# Nanobody variants against a Eubacteriales eL8-family protein

The target was a ribosomal protein eL8/eL30/eS12/Gadd45 domain-containing protein from Eubacteriales. Its site was mostly helical and combined hydrophobic side chains with positively charged ones.

Target sequence: MTKWRRNCWLMNDRLLSLLGLARRAGRLSLGNDPVLSSMEEGKVKLVLVCPDLSQRTLKGIESRAEAFGVPLVTIEQTMDQVSMSLGKRCGVLALNDEGFARKALTLTKTNGEDLII

Starting nanobody (121 residues): QVQLQESGGGLVQPGGSLRLSCAASGFTLPIVGPSWVRQAPGEGREWVSSIDWDDEDTYYADSVKGRFTIARDNVKNTLYLLMDSLKSDDTAVYYCARHIFDEDGRLPDYWGQGTQVTVSS

Computed backbone of the complex, before any changes:
Amino acid sequence: MTKWRRNCWLMNDRLLSLLGLARRAGRLSLGNDPVLSSMEEGKVKLVLVCPDLSQRTLKGIESRAEAFGVPLVTIEQTMDQVSMSLGKRCGVLALNDEGFARKALTLTKTNGEDLII
Amino acid sequence: QVQLQESGGGLVQPGGSLRLSCAASGFTLPIVGPSWVRQAPGEGREWVSSIDWDDEDTYYADSVKGRFTIARDNVKNTLYLLMDSLKSDDTAVYYCARHIFDEDGRLPDYWGQGTQVTVSS
């Protein structure tokens, strides 16, 4: 119980846990350049951006996601939270699998007011 | 001590079926769901399937979708891979892999010794 409670905040973050699973599956791109490269290859199903991403980088990735017709969402987790959970500090990520992307959208919509079902 | 033991491999004809098992000891089920990974001779490891923790959502590599089913039994702390419609390209050593959070919040990978699946005509 005590050991479980010390890690409870990591265990309660379902989106970060999903991203960790996708990374092990080889279905997560981490960082601006890998995400852009994966988009050019046509692999990206969903782009995720941290809320503390610079406006310059955000505009760049938004423009590319629109040009390639790839949906983009802003997640609640900061670059520091991503770094602690995934082991790499970045503000731009991409899911390269439809299953992981659909689940991520569900998790982001459940946190927001715009649940669409 | 964390230990993973795969079993259920063997020789099977194309179109046949196998059920792989992975028994785990030394830890509870991880928050980041368990996975199956395979390695054919002379090739790198290939992700096959994962199951997540909450909705029992399952994820599959395109090469196995519709043929393989991942499942787990939380009571037995055991992960399964049901393989149907096996092809020669499925010949590989199959490993179960698990992520668990350690006391520092890291997500180390744990691997079993693997079980050989051979599909030959």
């Amino acid at each position: 119980m005590t050991k479980w409670r010390r890690n409870c905040w990591l265990m309660n973050d379902r989106l970060l846990s999903l991203l960790g699973l996708a990374r092990r599956a080889g279905r997560l791109s981490l960082g601006n350049d890998p995400v852009l490269s994966s988009m050019e290859e046509g692999k990206v199903k969903l782009v995720l951006v941290c809320p503390d991403l610079s406006q310059r980088t955000l505009k760049g990735i938004e423009s590319r996601a629109e040009a390639f017709g790839v949906p983009l969402v802003t997640i609640e987790q900061t670059m520091d939270q991503v770094s602690m959970s995934l082991g790499k500090r970045c503000g731009v990520l991409a899911l390269n699998d439809e299953g992981f992307a659909r689940k991520a959208l569900t998790l982001t919509k459940t946190n927001g007011e715009d649940l669409i079902i | 001590q964390v230990q993973l033991q795969e079993s259920g491999g063997g020789l099977v004809q194309p179109g046949g079926s196998l059920r792989l098992s992975c028994a785990a000891s030394g830890f509870t089920l991880p928050i980041v769901g368990p996975s199956w990974v395979r390695q054919a001779p002379g090739e790198g490891r290939e992700w096959v399937s994962s199951i997540d923790w909450d909705d029992e959502d399952t994820y599959y590599a395109d090469s196995v979708k519709g043929r393989f089913t991942i499942a787990r039994d939380n009571v037995k702390n055991t992960l399964y891979l049901l393989m149907d419609s096996l092809k020669s390209d499925d010949t590989a050593v199959y490993y179960c892999a698990r992520h668990i959070f350690d006391e520092d919040g890291r997500l180390p990978d744990y691997w079993g010794q693997g079980t050989q699946v051979t599909v030959s005509s």

All structures and binding effects were computed, not measured. Numbering is sequential along each chain, and all mutations were in the binder.

Initially, the binder's framework Trp47 lay against target Ala25, Arg27 and Phe100. In CDR2, Tyr59 covered a hydrophobic patch, while aspartates paired with target Arg14 and Lys103. His99 in CDR3 hydrogen-bonded to target Arg24. This nanobody was the first working design.

## Round 1: Leu107Val

Placed in the working design, Leu107Val was predicted to be unfavorable to binding and was dropped. Leu107 in CDR3 had only grazed target Gly20, yet the shorter valine left the binder without a reliable pose. So slight a contact did not explain the loss.

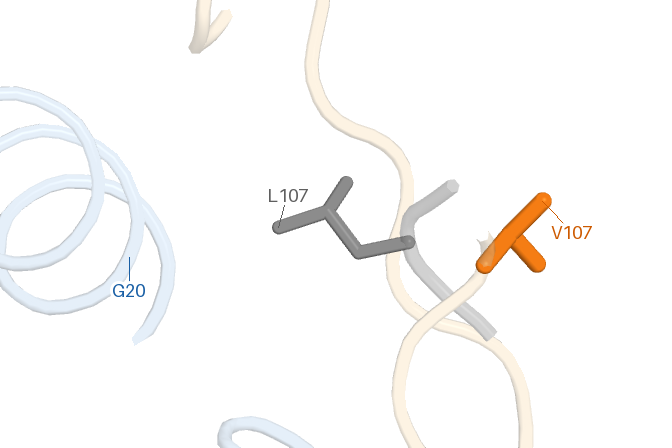
Leu107Val laid onto the earlier pose near target Gly20, with the old side chain gray, the new one orange and the target blue. Each close-up shows one of several predicted models, with close polar atoms joined by dashes; the text follows the consensus of the predictions, so the two can differ.

## Round 2: Tyr59Met

Following Tyr59Met, the complex showed severely impaired binding in the prediction, so tyrosine stayed. It had rested against target Leu18, Leu21, Gly99 and Phe100, whereas the variant could not be placed with confidence. Flexible methionine probably could not replace a broad, rigid ring.

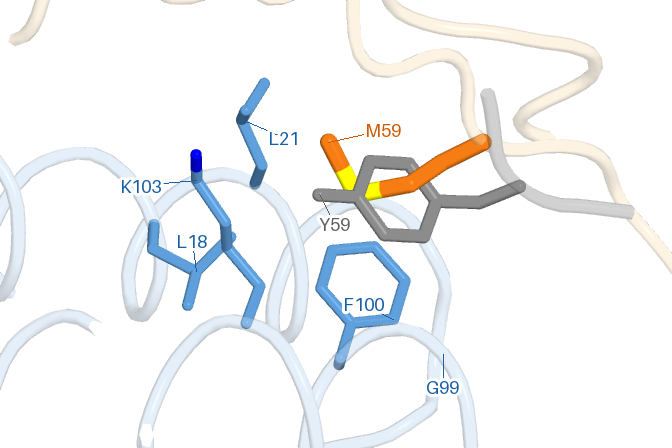
Tyr59Met with target Leu18, Leu21, Gly99, Phe100 and Lys103.

## Round 3: Tyr59Leu

The Tyr59Leu variant was expected to lose much of its affinity and was discarded. Branched, aliphatic leucine yielded no dependable pose either, suggesting that the patch beneath the tyrosine needed more than hydrophobicity.

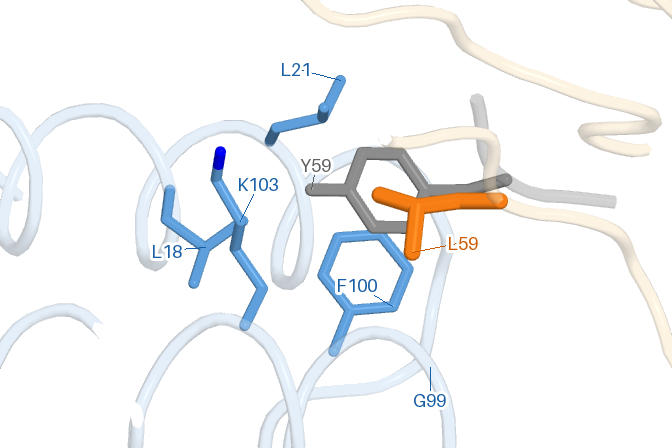
Tyr59Leu with target Leu18, Leu21, Gly99, Phe100 and Lys103.

## Round 4: Tyr59Thr and Arg98Lys

Relative to the working design, Tyr59Thr with Arg98Lys made the modelled interaction far weaker. The pose became uncertain, and neither was kept. Small threonine probably could not cover the tyrosine's patch, although the change at binder Arg98, which had brushed target Arg24, may have contributed.

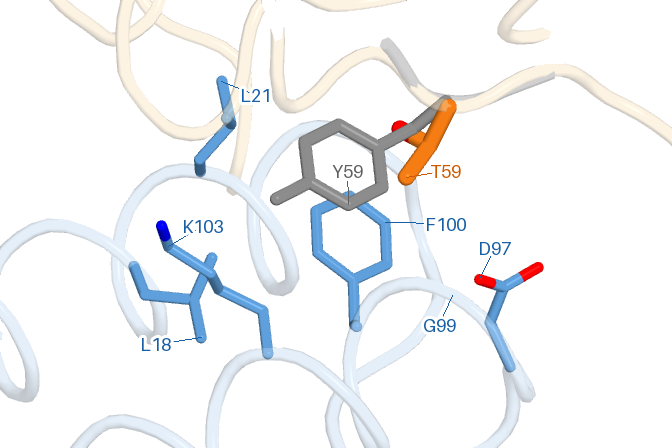
Tyr59Thr laid onto the earlier pose, with target Leu18, Leu21, Asp97, Gly99, Phe100 and Lys103.

## Round 5: Asp57Phe

Asp57Phe appeared unfavorable to predicted binding and was rejected. It removed a CDR2 salt bridge to target Lys103, and no convincing pose emerged. This version of the interface may have depended on that charge pair.

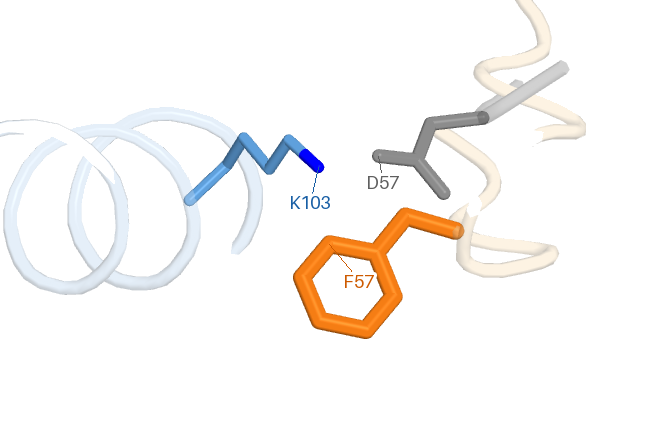
Asp57Phe beside target Lys103.

## Round 6: Glu56Gly and Leu107Phe

After Glu56Gly and Leu107Phe, computed binding was about unchanged, and the pair was not adopted. Binder position 56 made no lasting target contact before or after. The pose shifted, and Phe107 found no steady partner where leucine had grazed target Gly20.

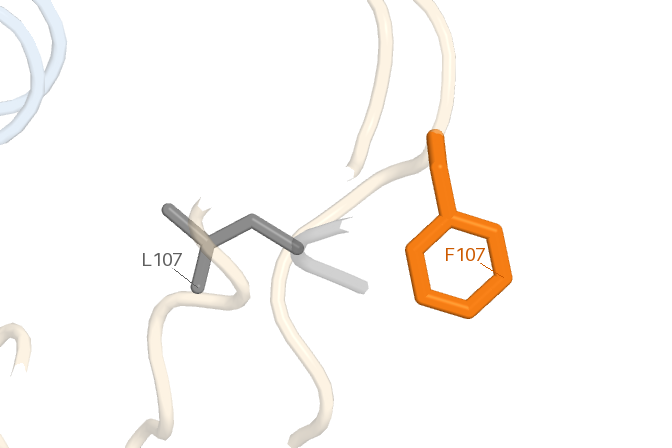
Leu107Phe, with the old binder laid onto the new pose and no target residue close enough to draw.

## Round 7: Tyr59His

The Tyr59His variant was predicted to lose affinity sharply and was set aside. It had no trustworthy pose. Histidine is aromatic but smaller and more polar than tyrosine, and presumably suited target Leu18, Leu21 and Phe100 poorly.

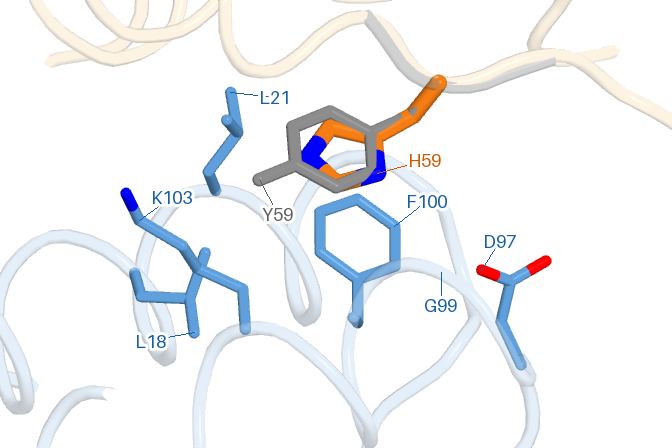
Tyr59His laid onto the earlier pose, with target Leu18, Leu21, Asp97, Gly99, Phe100 and Lys103.

## Round 8: Pro34Ala

Pro34Ala made the modelled interaction stronger and entered the working design. Proline in CDR1 had made no steady contact, whereas alanine lightly touched target Leu21. The pose shifted: binder His99 took over packing against that leucine from Ser50 and Tyr59, and lost its hydrogen bond to target Arg24. Relieving proline's backbone constraint may have let the binder settle differently.

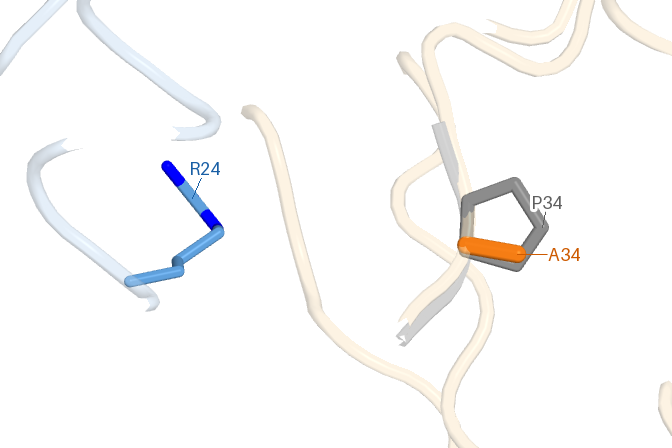
Pro34Ala with target Arg24.

## Round 9: Asp52Glu and Leu107Phe

Together, Asp52Glu and Leu107Phe were predicted to favor binding, and both were carried forward. Binder Asp52 had paired with target Arg14, while the longer glutamate reached target Lys103 and lay against Leu21. Phe107 preserved the packing and backbone hydrogen bond that leucine had by then made with target Arg24, and binder His99 regained its hydrogen bond to that arginine. Neither mutation could be credited alone.

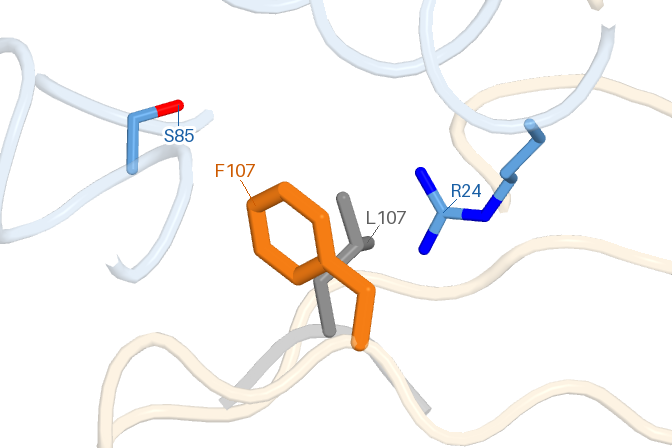
Leu107Phe with target Arg24 and Ser85.

## Round 10: Phe101Met

Following Phe101Met, predicted binding was essentially unchanged, and phenylalanine stayed. This CDR3 position traded packing on target Leu10 and Met11 for Trp9, while binder His99 lost its hydrogen bond to target Arg24. One hydrophobic contact may have roughly compensated for another.

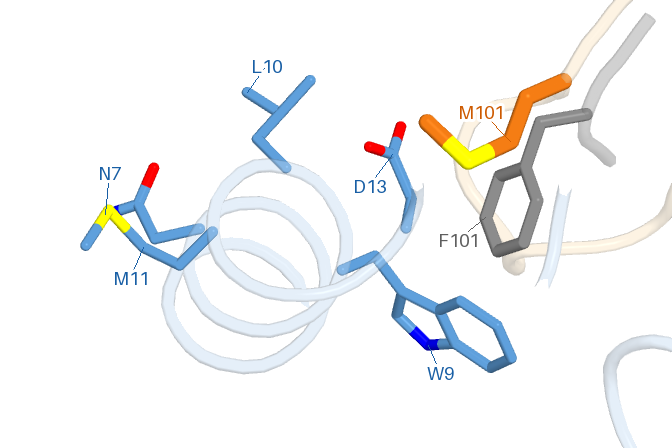
Phe101Met with target Asn7, Trp9, Leu10, Met11 and Asp13.

## Round 11: Pro108Ile

The Pro108Ile variant was expected to gain affinity and became the working design. Proline had lacked a steady contact, and isoleucine only brushed target Arg24. Elsewhere in CDR3, Phe101 left target Met11 and gained Leu16 and Ser17, while the Gly105 backbone hydrogen-bonded to target Ser85. Binder His99 lost its hydrogen bond to target Arg24. The benefit probably came from rearranging the loop.

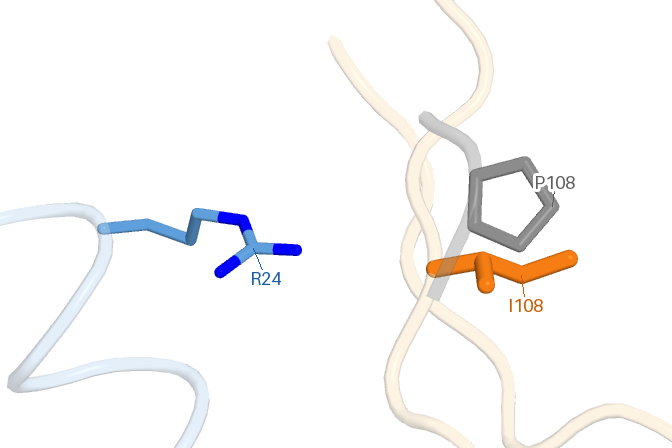
Pro108Ile beside target Arg24.

## Round 12: Asp57Ser

Relative to the working design, Asp57Ser made the computed interaction neither clearly stronger nor weaker, and it was not retained. The salt bridge to target Lys103 became a hydrogen bond, apparently an adequate substitute.

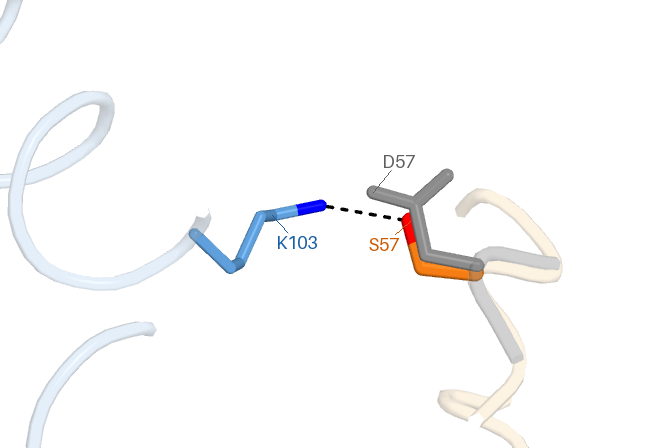
Asp57Ser beside target Lys103.

## Round 13: Asp57Phe

In this working design, Asp57Phe seemed inconsequential for predicted binding, and aspartate stayed. The salt bridge gave way to a glancing contact with target Lys103, and binder Phe101 regained target Met11. The same mutation had been harmful in round 5. Binder Glu52, which had since paired with that lysine, may have made Asp57 dispensable.

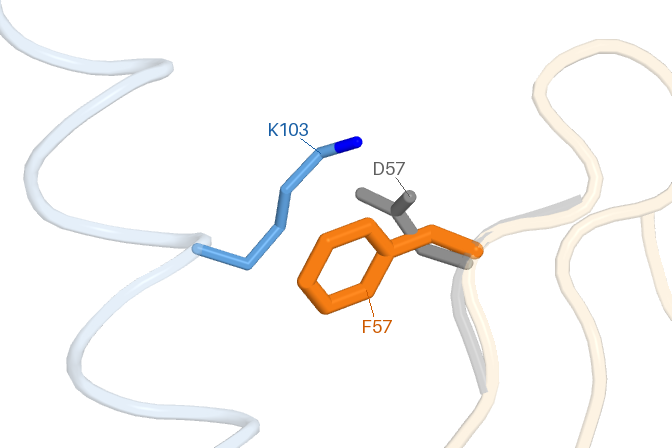
Asp57Phe with target Lys103.

## Round 14: Asp102Glu and Phe107Asn

Following Asp102Glu and Phe107Asn, modelled binding was impaired, and both were dropped. Phe107 had covered target Ser17, Gly20, Leu21 and Arg24, with backbone hydrogen bonds to Arg24 and Ser85. Asparagine made only a hydrogen bond to the target Ser85 backbone, and binder position 102 lost a faint contact with target Leu10. The contacts that binder Phe101 and Gly105 had gained in round 11 also disappeared. Losing the ring was the likelier cause, though it was not tested alone.

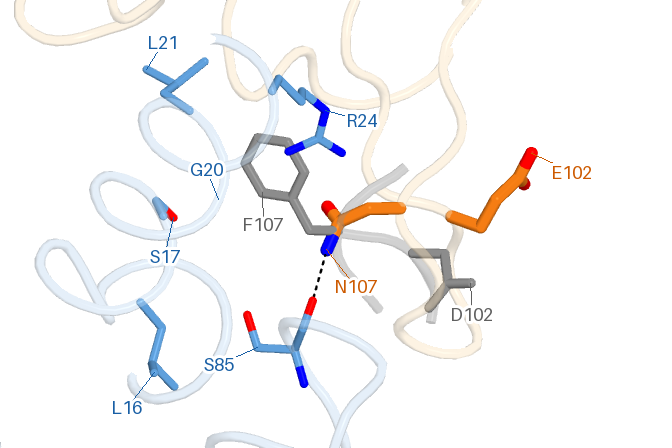
Phe107Asn and Asp102Glu with target Leu16, Ser17, Gly20, Leu21, Arg24 and Ser85.

## Round 15: Ser35Leu and Phe107Tyr

The variant with Ser35Leu and Phe107Tyr was predicted to lose much of its affinity and was rejected. It could not be positioned reliably. Leucine may have crowded target Leu21, which binder Ser35 had just touched, or the added hydroxyl may not have fitted where Phe107 lay over target Gly20.

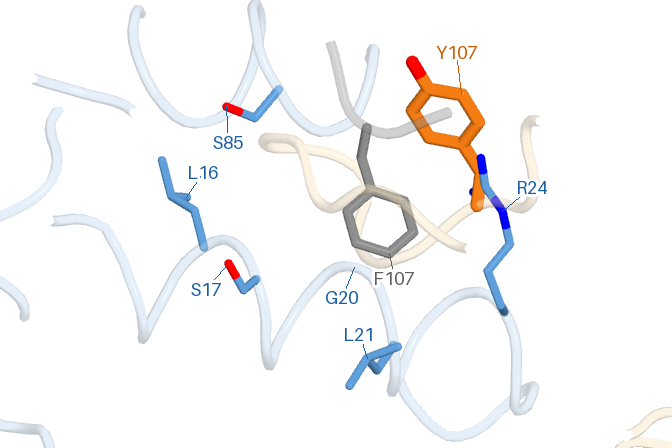
Phe107Tyr laid onto the earlier pose, with target Leu16, Ser17, Gly20, Leu21, Arg24 and Ser85.

## Round 16: Val32Tyr and Asp104Gly

Val32Tyr with Asp104Gly made the predicted interaction far weaker, and neither was kept. Binder Val32 had rested on target Ser17, and binder Asp104 had skimmed target Met84, but the variant had no credible pose. Extra bulk in CDR1 or extra flexibility in CDR3 could have been responsible.

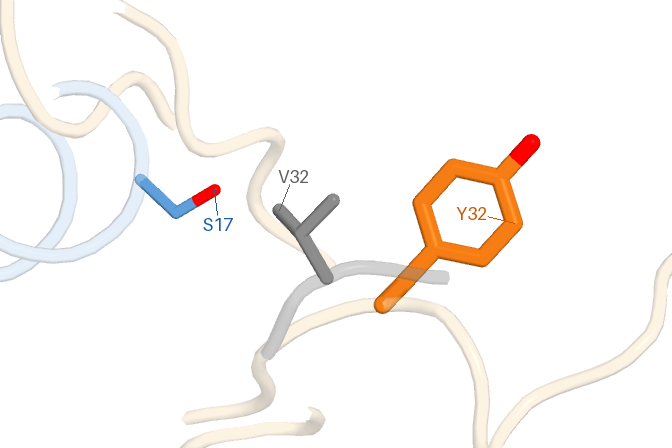
Val32Tyr laid onto the earlier pose beside target Ser17.

## The best design and the target's preferences

The best design, from round 11, carried Pro34Ala, Asp52Glu, Leu107Phe and Pro108Ile. Its interface was modelled with confidence, and its predicted binding ranked far above that of the start.

Final sequence: QVQLQESGGGLVQPGGSLRLSCAASGFTLPIVGASWVRQAPGEGREWVSSIEWDDEDTYYADSVKGRFTIARDNVKNTLYLLMDSLKSDDTAVYYCARHIFDEDGRFIDYWGQGTQVTVSS

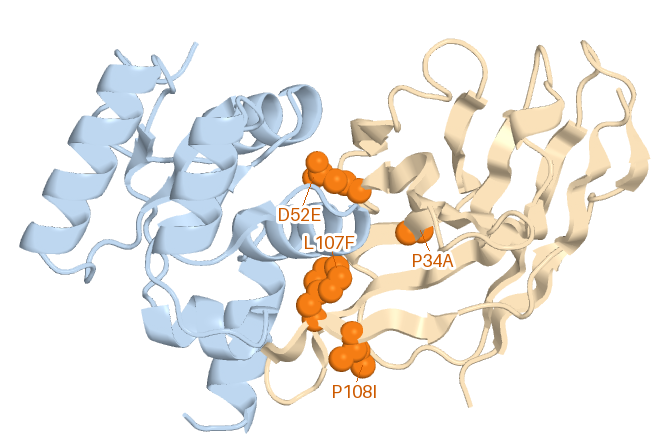
The final complex, with the target pale blue, the binder pale orange and side chains differing from the start as orange spheres.

The predictions favored aromatic side chains on the target's hydrophobic surfaces. Binder Trp47, which was never varied, and Tyr59 met target Phe100, while binder Phe101 and Phe107 lay along the target helix spanning Leu16 to Arg24. Acidic residues complemented the nearby positive charges: binder Glu52, Asp55 and Asp57 paired with target Lys103, Asp55 also with target Arg14, and Asp109 with target Arg24.

Alanine at binder position 34 and isoleucine at 108 were preferred to proline. Position 101 tolerated methionine, and position 57 tolerated losing its charge only in the improved interface. The predictions argued most clearly against replacing Tyr59 with aliphatic or smaller side chains. They also disfavored valine at 107 and, in paired mutations only, asparagine or tyrosine there and bulkier residues at 32 and 35.